# Nanobody replacements against RNA polymerase subunit sigma-70

The target was RNA polymerase subunit sigma-70 from Bacillota, possibly a single domain of it.

Target sequence: MRGDYEILTRLRDRDQAALETAIRRYSGYVAAVVKKTLGDDCARQDIEELTADAFVALWANAGKLRDDSDLKYWLAIVVRNASLRRRQKSVSTVPLEENLVFDRTPATQAEKRERIRQVREAVDGLEPVDREIFLRHYFWHQPVQQIAREMDKNSSAIKSRLARGREKLRKILLKEDCPI

Starting nanobody (VHH): EVQLLESGGGLVQPGGSLRLSCAASGFLFRLSGMSWVRQAPGKGPEWVSGISWKGESTYYADSVQGRFTISRDNSKNTLYLQMNSLRAEDTAVYYCARDKRYGSVDPGSLDGIASRGQGTLVTVSS

Folding the sequences together gives this model.
Amino acid sequence: MRGDYEILTRLRDRDQAALETAIRRYSGYVAAVVKKTLGDDCARQDIEELTADAFVALWANAGKLRDDSDLKYWLAIVVRNASLRRRQKSVSTVPLEENLVFDRTPATQAEKRERIRQVREAVDGLEPVDREIFLRHYFWHQPVQQIAREMDKNSSAIKSRLARGREKLRKILLKEDCPI
Amino acid sequence: EVQLLESGGGLVQPGGSLRLSCAASGFLFRLSGMSWVRQAPGKGPEWVSGISWKGESTYYADSVQGRFTISRDNSKNTLYLQMNSLRAEDTAVYYCARDKRYGSVDPGSLDGIASRGQGTLVTVSS
């Protein structure tokens, strides 16, 4: 397409206005490809995430595309492949502790609230230092080395305290076959 | 390098209002879902609100629904949280976060939080 070359040239120059133009022009089409590929009951968040990822890929790969590239077609290929991978993957949910709250049992709103309360009570039952380490690692996704550095402890101490927290949570939440 | 810098916290009376801002750099903010997460003293983190990368989808925890408004300005790489009708229970450090699953409506879900800033303290006290 004639306009695609102009967009591509400007993307290579790292012009974010060209990225905005590409989004305006193609995001509706890309979202439709995602929805068709994932199926009728797909989550809106998945559609929005995979659509954004396609444009991130365009931004990252603009320098590698041929001058005569059809951007609509290229985006469709990228996002269809990403959507197929999303569809094929096993149910991959929140970290194990949050899985115990949300994904593994059928839930009314009352059941969800009770499971959340149980998880909060379990986390609150950890010693303050262990609770902080556990929240940093499992909810803020900090690696052990970062936690050790920020809390002025060595990594071995952090690992030991994580093990204590996991064991305490396991005892509280043992009704499910859900390793920690 | 990803940088998220929260501001706008402070001391406010119950019923008051504050507007939090988060300046973002080091990533394509335009294409990132964003969330606010708060942590009260001695408590675990709590997801507060999320917004899609276009800004068209917004989500709120039940505890703040109707009182807080999330928004974004993609031209300024800035995320906002307008907090109205503040209560003592809203006292916390508020964090701006990149959120792969922005707009999760399930309470207590922090899945998808990729990075966060240093936080800004909001204290609601009479």
């Amino acid at each position: 397409m004639r306009g695609d070359y102009e967009i591509l040239t400007r993307l290579r120059d790292r012009d974010q206005a060209a990225l905005e133009t590409a989004i305006r022009r193609y995001s509706g089409y890309v979202a439709a490809v995602v929805k068709k590929t994932l199926g009728d009951d797909c989550a809106r968040q998945d559609i929005e995430e995979l659509t954004a990822d396609a444009f991130v890929a365009l931004w990252a790969n603009a320098g590698k595309l041929r001058d005569d590239s059809d951007l609509k077609y290229w985006l469709a290929i990228v996002v269809r492949n990403a959507s197929l991978r999303r569809r094929q993957k096993s149910v991959s949910t929140v970290p194990l502790e949050e899985n115990l709250v949300f994904d593994r049992t059928p839930a009314t709103q009352a059941e969800k609230r009770e499971r959340i309360r149980q998880v909060r009570e379990a986390v609150d039952g950890l010693e303050p230092v262990d609770r902080e380490i556990f929240l940093r690692h499992y909810f803020w996704h900090q690696p052990v080395q970062q936690i050790a550095r920020e809390m002025d402890k060595n990594s071995s101490a952090i690992k030991s305290r994580l093990a204590r927290g996991r064991e305490k949570l396991r005892k509280i939440l043992l009704k499910e076959d859900c390793p920690i | 390098e990803v940088q998220l810098l929260e501001s706008g916290g402070g001391l406010v009376q119950p019923g008051g209002s504050l507007r939090l801002s988060c300046a973002a750099s080091g990533f394509l903010f335009r294409l990132s879902g964003m969330s606010w997460v708060r942590q009260a003293p001695g408590k675990g983190p709590e997801w507060v609100s999320g917004i899609s990368w276009k800004g068209e989808s917004t989500y709120y925890a039940d505890s703040v629904q109707g009182r807080f408004t999330i928004s974004r300005d993609n031209s300024k790489n800035t995320l906002y949280l307008q907090m109205n009708s503040l209560r003592a229970e809203d006292t916390a450090v508020y964090y701006c976060a990149r959120d792969k699953r922005y707009g999760s409506v399930d309470p207590g879900s922090l899945d998808g939080i990729a990075s966060r800033g240093q936080g800004t303290l909001v204290t609601v006290s009479s």

The site was helical. It combined a hydrophobic patch (target Leu19, Ile23, Ala52, Phe55, Val56 and Trp59) with a polar stretch (target Arg44, Gln45, Glu48 and Glu49). At the start, the binder's CDR1 lay on the patch, CDR3 met the polar stretch and CDR2 spanned both, while the framework touched target Leu135, Phe139 and Trp140.

All structures and effects on binding were computed, so they are plausible estimates and not measurements. Numbering ran sequentially along each chain. Every replacement was in the binder, and each mutant was compared with the reference, the best design up to that point.

## Leu28Trp + Ser52Arg

Predicted affinity for Leu28Trp + Ser52Arg was flagged as sharply down. In the reference, CDR1 Leu28 rested on target Trp59 and CDR2 Ser52 grazed target Glu48. The mutant could not be placed reliably. Either larger side chain may have crowded the interface.

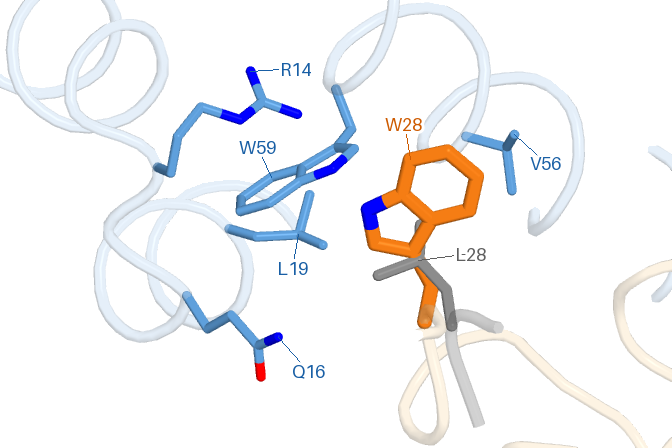
Leu28Trp, with the old side chain gray, the new one orange, and target residues including Leu19, Val56 and Trp59 blue. Dashes in these pictures mark polar contacts in a single prediction; the description keeps to bonds found in a majority of the models.

## Leu28Ser

Leu28Ser left the reference as by far the better predicted binder. A small polar group took the place of the leucine against target Trp59, and no dependable binding geometry emerged. This suggested that the hydrophobic contact helped anchor CDR1.

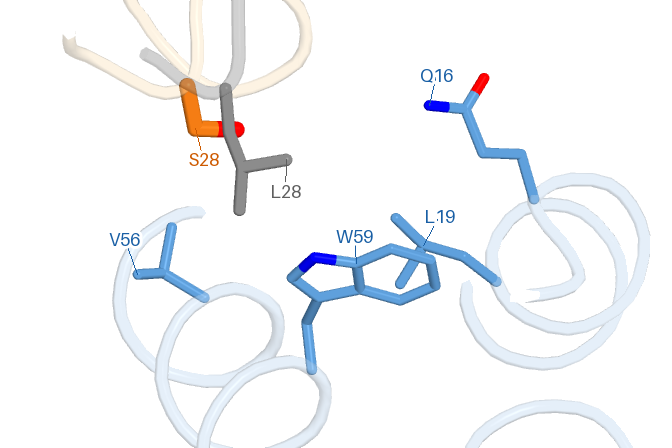
Leu28Ser beside target Gln16, Leu19, Val56 and Trp59.

## Trp53Phe

The binder with Trp53Phe was a weaker predicted hit than the reference. CDR2 Trp53 had lain against target Ile23, Glu48, Thr51 and Ala52 and hydrogen-bonded to the Glu48 backbone. Phenylalanine, smaller and lacking the indole NH, kept only Thr51 and Ala52. Binder Tyr102 also lost its hydrogen bond to target Glu48, and new bonds elsewhere apparently did not compensate.

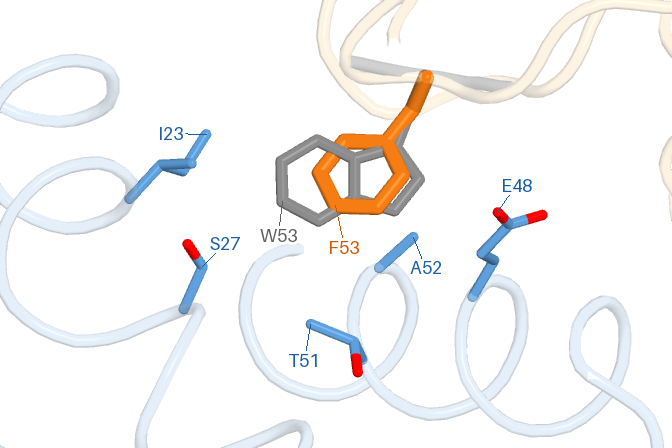
Trp53Phe among target Ile23, Glu48, Thr51 and Ala52.

## Tyr59Ile + Gly103Leu

With Tyr59Ile + Gly103Leu, computed binding came out weaker than for the reference. CDR2 position 59 lost its light touch on target Arg44 and Gln45. In CDR3, the Gly103 backbone had hydrogen-bonded to target Gln45, whereas Leu103 only brushed target Glu48. The binder shifted, and neither replacement could be singled out.

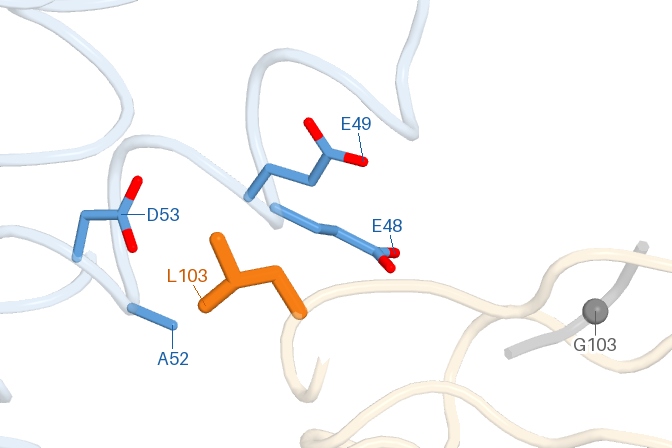
Gly103Leu near target Glu48, Glu49 and Ala52, with the old binder laid onto the new pose.

## Ser52Gly

The Ser52Gly mutant gave predicted parity, and the reference was retained. Both residues made only marginal contact with target Glu48, so the hydroxyl probably contributed little at this stage. As the pose moved, gains such as binder Leu28 reaching target Leu19 may have offset losses such as the bond from binder Lys54 to target Ser27.

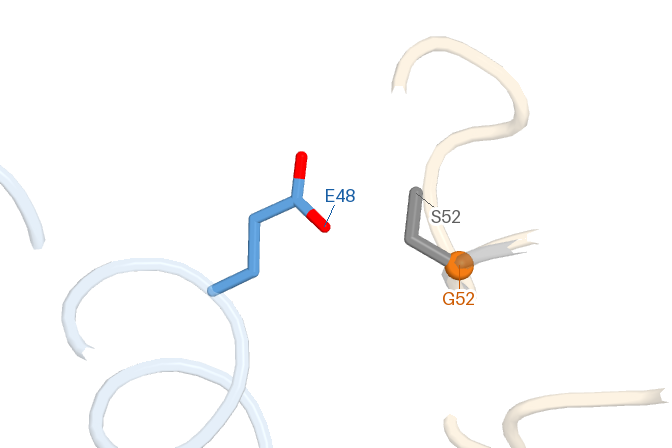
Ser52Gly near target Glu48, with the old binder laid onto the new pose.

## Leu31Pro + Ser52Thr

For Leu31Pro + Ser52Thr, the affinity prediction pointed steeply down. CDR1 Leu31 had nestled against target Ile23, Ala52, Phe55 and Val56, and binder Ser52 had skimmed target Glu48. The mutant had no trustworthy pose. Proline may have distorted CDR1, although a cost from threonine could not be excluded.

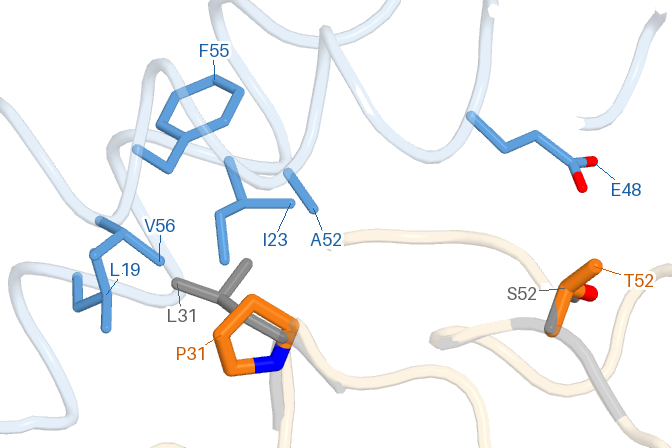
Leu31Pro + Ser52Thr laid onto the earlier pose, near target Ile23, Glu48, Phe55 and Val56.

## Arg30Leu + Glu56Arg

With Arg30Leu + Glu56Arg in place, the reference was outperformed in predicted binding, and the mutant succeeded it. CDR1 Arg30 had formed a salt bridge with target Glu20 and touched Ile23; leucine lay against target Leu19, Glu20 and Ile23. In CDR2, Glu56 had lacked a steady partner, and Arg56 only grazed target Arg44.

The pose shifted, shedding some framework contacts. Binder Ser52 gained a hydrogen bond to target Glu48, while binder Arg101 and Tyr102 reached target Glu49 and Val56, respectively. Broader hydrophobic coverage and removal of an acid near an acidic surface were both plausible causes.

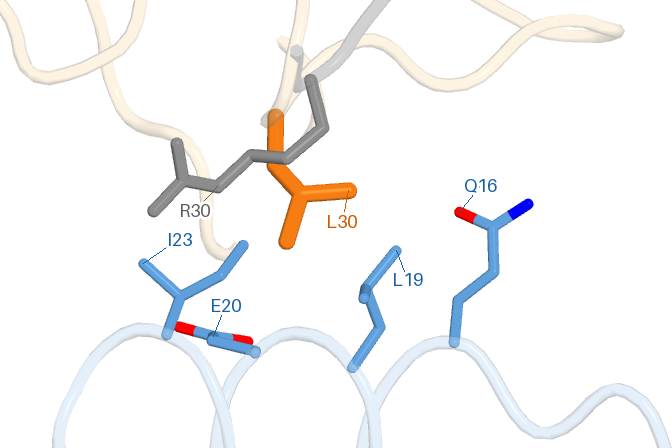
Arg30Leu beside target Gln16, Leu19, Glu20 and Ile23.

## Leu31Ile + Pro107Val

The binder carrying Leu31Ile + Pro107Val was modelled as a far weaker hit than the new reference. Binder Leu31 had contacted target Leu19, Ile23, Phe55 and Val56, but isoleucine kept only Val56 in a shifted pose. CDR3 position 107 brushed target Gln45 before and after. Lost packing or lost proline rigidity could have been responsible.

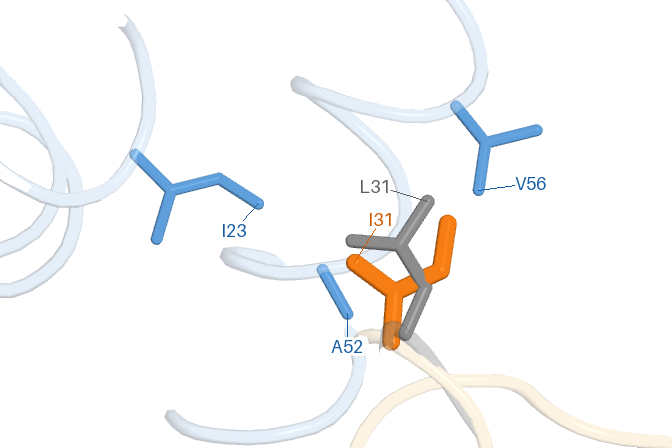
Leu31Ile near target Ile23, Ala52 and Val56, with the old binder laid onto the new pose.

## Ser104Tyr

With Ser104Tyr, predicted binding came out much weaker than for the reference. Both side chains at this CDR3 position sat against target Gln45 and Glu49, and binder Ser57 even gained a hydrogen bond to target Arg44. The contacts did not explain the drop, though a bulky ring may have suited this polar surface poorly.

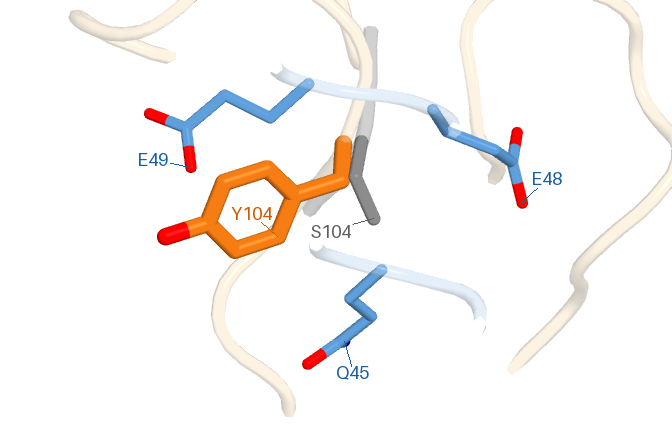
Ser104Tyr beside target Gln45, Glu48 and Glu49.

## Trp53Ile

The Trp53Ile mutant led to a large predicted affinity loss. Binder Trp53 had covered target Ile23, Thr51, Ala52 and Phe55, and with isoleucine the binder's placement became uncertain. As with phenylalanine, hydrophobicity alone seemed insufficient without the broad indole surface.

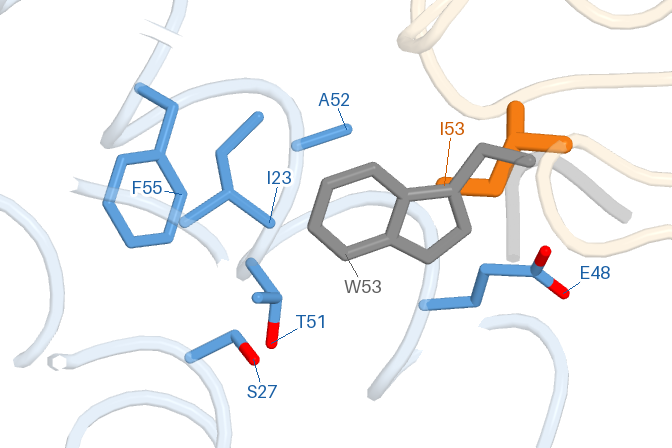
Trp53Ile among target Ile23, Thr51, Ala52 and Phe55.

## Lys54Leu

Predicted affinity for Lys54Leu was flagged as up, and this mutant became the reference. CDR2 Lys54 had hydrogen-bonded to target Ser27, whereas leucine only skimmed target Ile23 and Ser27. Binder Leu31 also lost contact with target Ile23. These contacts did not account for the gain; removing a charge from the edge of the hydrophobic patch may have lowered the cost of shedding water.

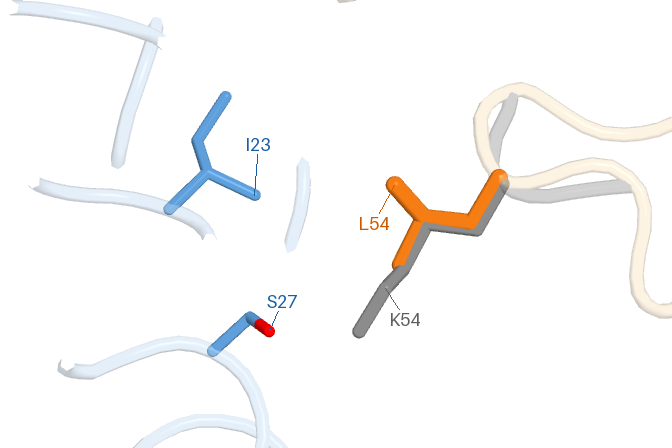
Lys54Leu beside target Ile23 and Ser27.

## Tyr59His + Gly103Ala

Against Tyr59His + Gly103Ala, the reference was expected to remain much the better binder. Binder Tyr59 had lightly touched target Gln45 and Glu48, and binder Gly103 had grazed target Glu48, Glu49 and Ala52. No reliable complex emerged for the mutant. CDR3 may have needed glycine's small size or backbone freedom, but the tyrosine had again changed alongside it.

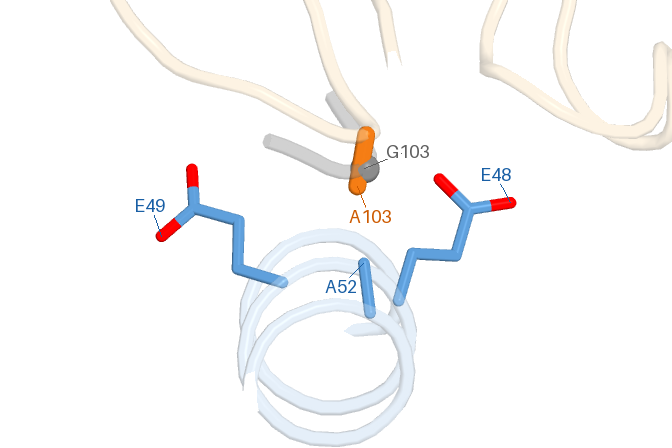
Gly103Ala beside target Glu48, Glu49 and Ala52.

## Leu31Phe + Ser104Trp

The binder with Leu31Phe + Ser104Trp was a far weaker computed hit than the reference. Binder Leu31 had fitted against target Leu19, Phe55 and Val56, and binder Ser104 against target Gln45. The mutant found no convincing pose. Excess bulk at 104 would agree with the Ser104Tyr result, although phenylalanine may also have crowded CDR1.

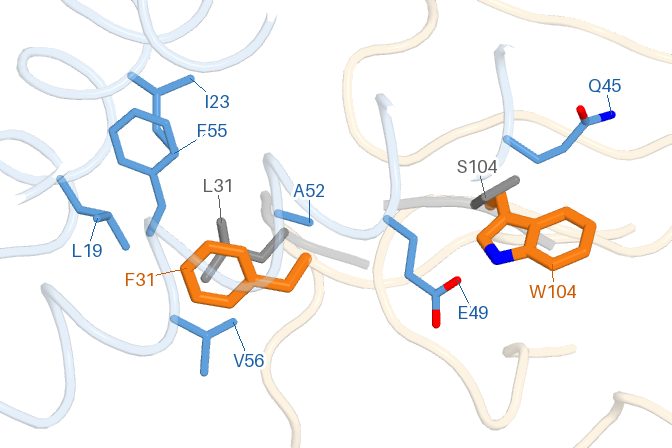
Leu31Phe + Ser104Trp near target Leu19, Gln45, Glu49, Phe55 and Val56.

## Trp53Met + Ser104Lys

With Trp53Met + Ser104Lys, modelled binding came out far below that of the reference. Binder Trp53 had spanned target Ile23, Thr51, Ala52 and Phe55, with binder Ser104 on target Gln45. The mutant's geometry was too uncertain to assign contacts. Flexible methionine probably substituted poorly for a flat ring, and lysine offered no rescue despite the nearby target glutamates.

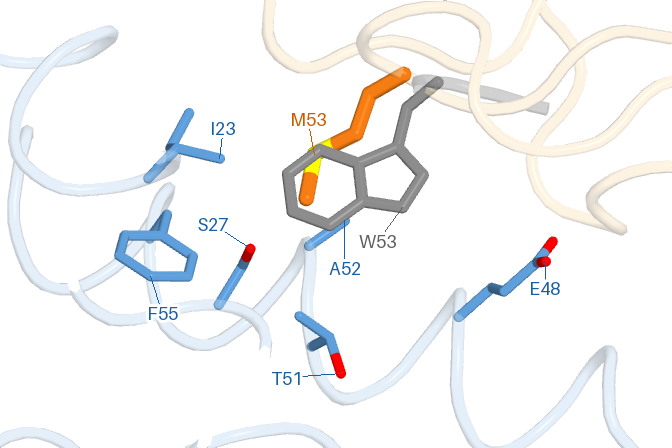
Trp53Met among target Ile23, Thr51, Ala52 and Phe55.

## Arg101Ala

The Arg101Ala mutant gave a predicted affinity loss. CDR3 Arg101 had leaned on target Glu49 and formed a salt bridge with it, whereas alanine scarcely reached it. The backbone hydrogen bond from binder Val105 to target Gln45 also disappeared, suggesting that the charge pair helped position the loop.

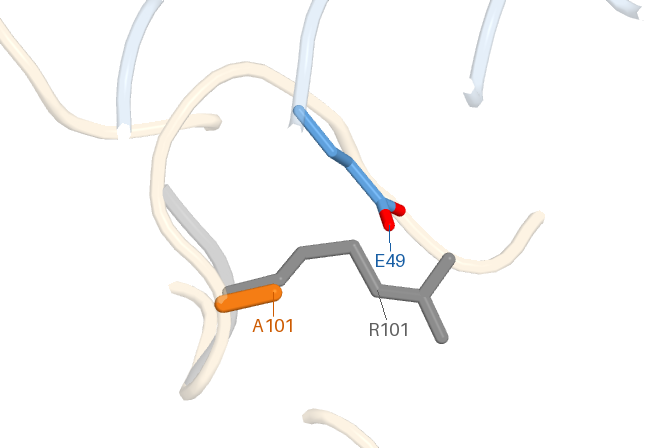
Arg101Ala beside target Glu49.

## Leu31Val + Asp99His

For Leu31Val + Asp99His, the affinity prediction pointed up, and both replacements entered the reference. Of the leucine's contacts with target Leu19, Phe55 and Val56, valine retained only Val56. However, binder Leu28 now reached target Leu19, and binder Ser104 hydrogen-bonded to target Glu49. CDR3 position 99 had no stable target contact in either form. The benefit may have been indirect, through resettled loops or reduced negative charge, and could not be assigned to one replacement.

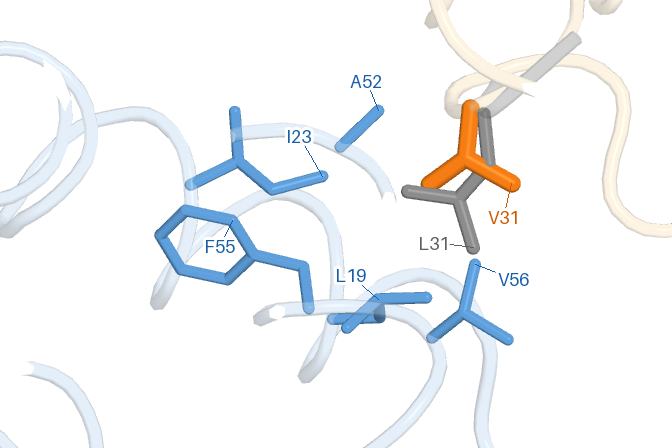
Leu31Val among target Leu19, Ile23, Phe55 and Val56.

## Arg56Trp + Tyr59Thr

Arg56Trp + Tyr59Thr left the reference as the better predicted binder. Binder position 56 traded a faint contact with target Arg44 for packing against target Glu48, and binder position 59 no longer brushed target Gln45. Binder Ser104 and Asp106 gained hydrogen bonds to target Gln45, but Asp106 also came close to target Glu49. That repulsion, the lost positive charge or the missing tyrosine may have outweighed the new contacts.

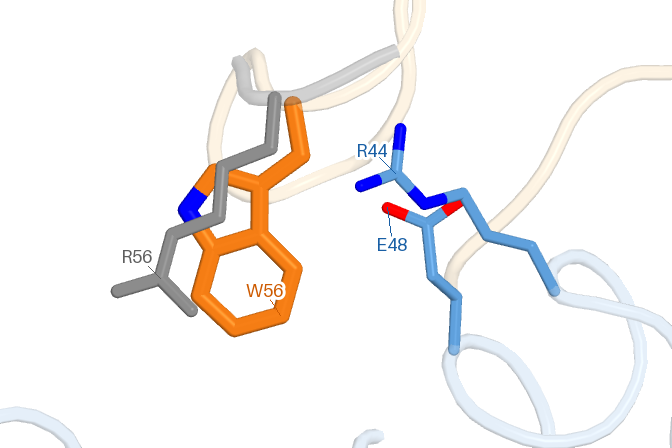
Arg56Trp beside target Arg44 and Glu48.

## Final design

The best design carried Arg30Leu + Leu31Val + Lys54Leu + Glu56Arg + Asp99His. It was predicted to bind far better than the starting nanobody, with a confidently modelled interface.

Final sequence: EVQLLESGGGLVQPGGSLRLSCAASGFLFLVSGMSWVRQAPGKGPEWVSGISWLGRSTYYADSVQGRFTISRDNSKNTLYLQMNSLRAEDTAVYYCARHKRYGSVDPGSLDGIASRGQGTLVTVSS

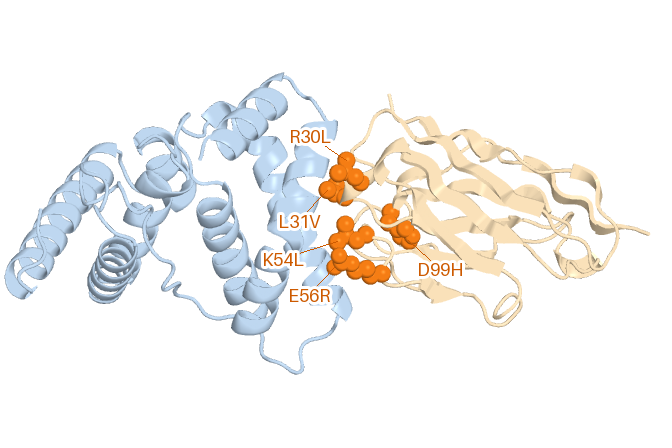
The whole final complex, with the target pale blue, the binder pale orange and side chains that differ from the start as orange spheres.

## What the target wanted from a binder

On the hydrophobic patch, the predictions favored binder Trp53 across target Ile23, Thr51, Ala52 and Phe55, and binder Leu28 against target Trp59. Leucine was preferred to lysine at binder position 54. Aliphatic Leu30 and Val31 completed the CDR1 surface, although each arrived with a second replacement, and binder Tyr102 joined Val31 on target Val56.

Along the polar stretch, they favored a positive side chain at binder position 101 for target Glu49, and a small polar one at 104. Binder Ser52 and Ser57 supplied hydrogen bonds to target Glu48, as did the binder Val105 backbone to target Gln45.

In the binder, the predictions argued against smaller side chains at 53, serine at 28, alanine at 101 and bulk at 104. Replacing Tyr59 or Gly103, enlarging Ser52, or putting proline, isoleucine or phenylalanine at 31 also looked unfavorable, though only paired replacements supported those cautions.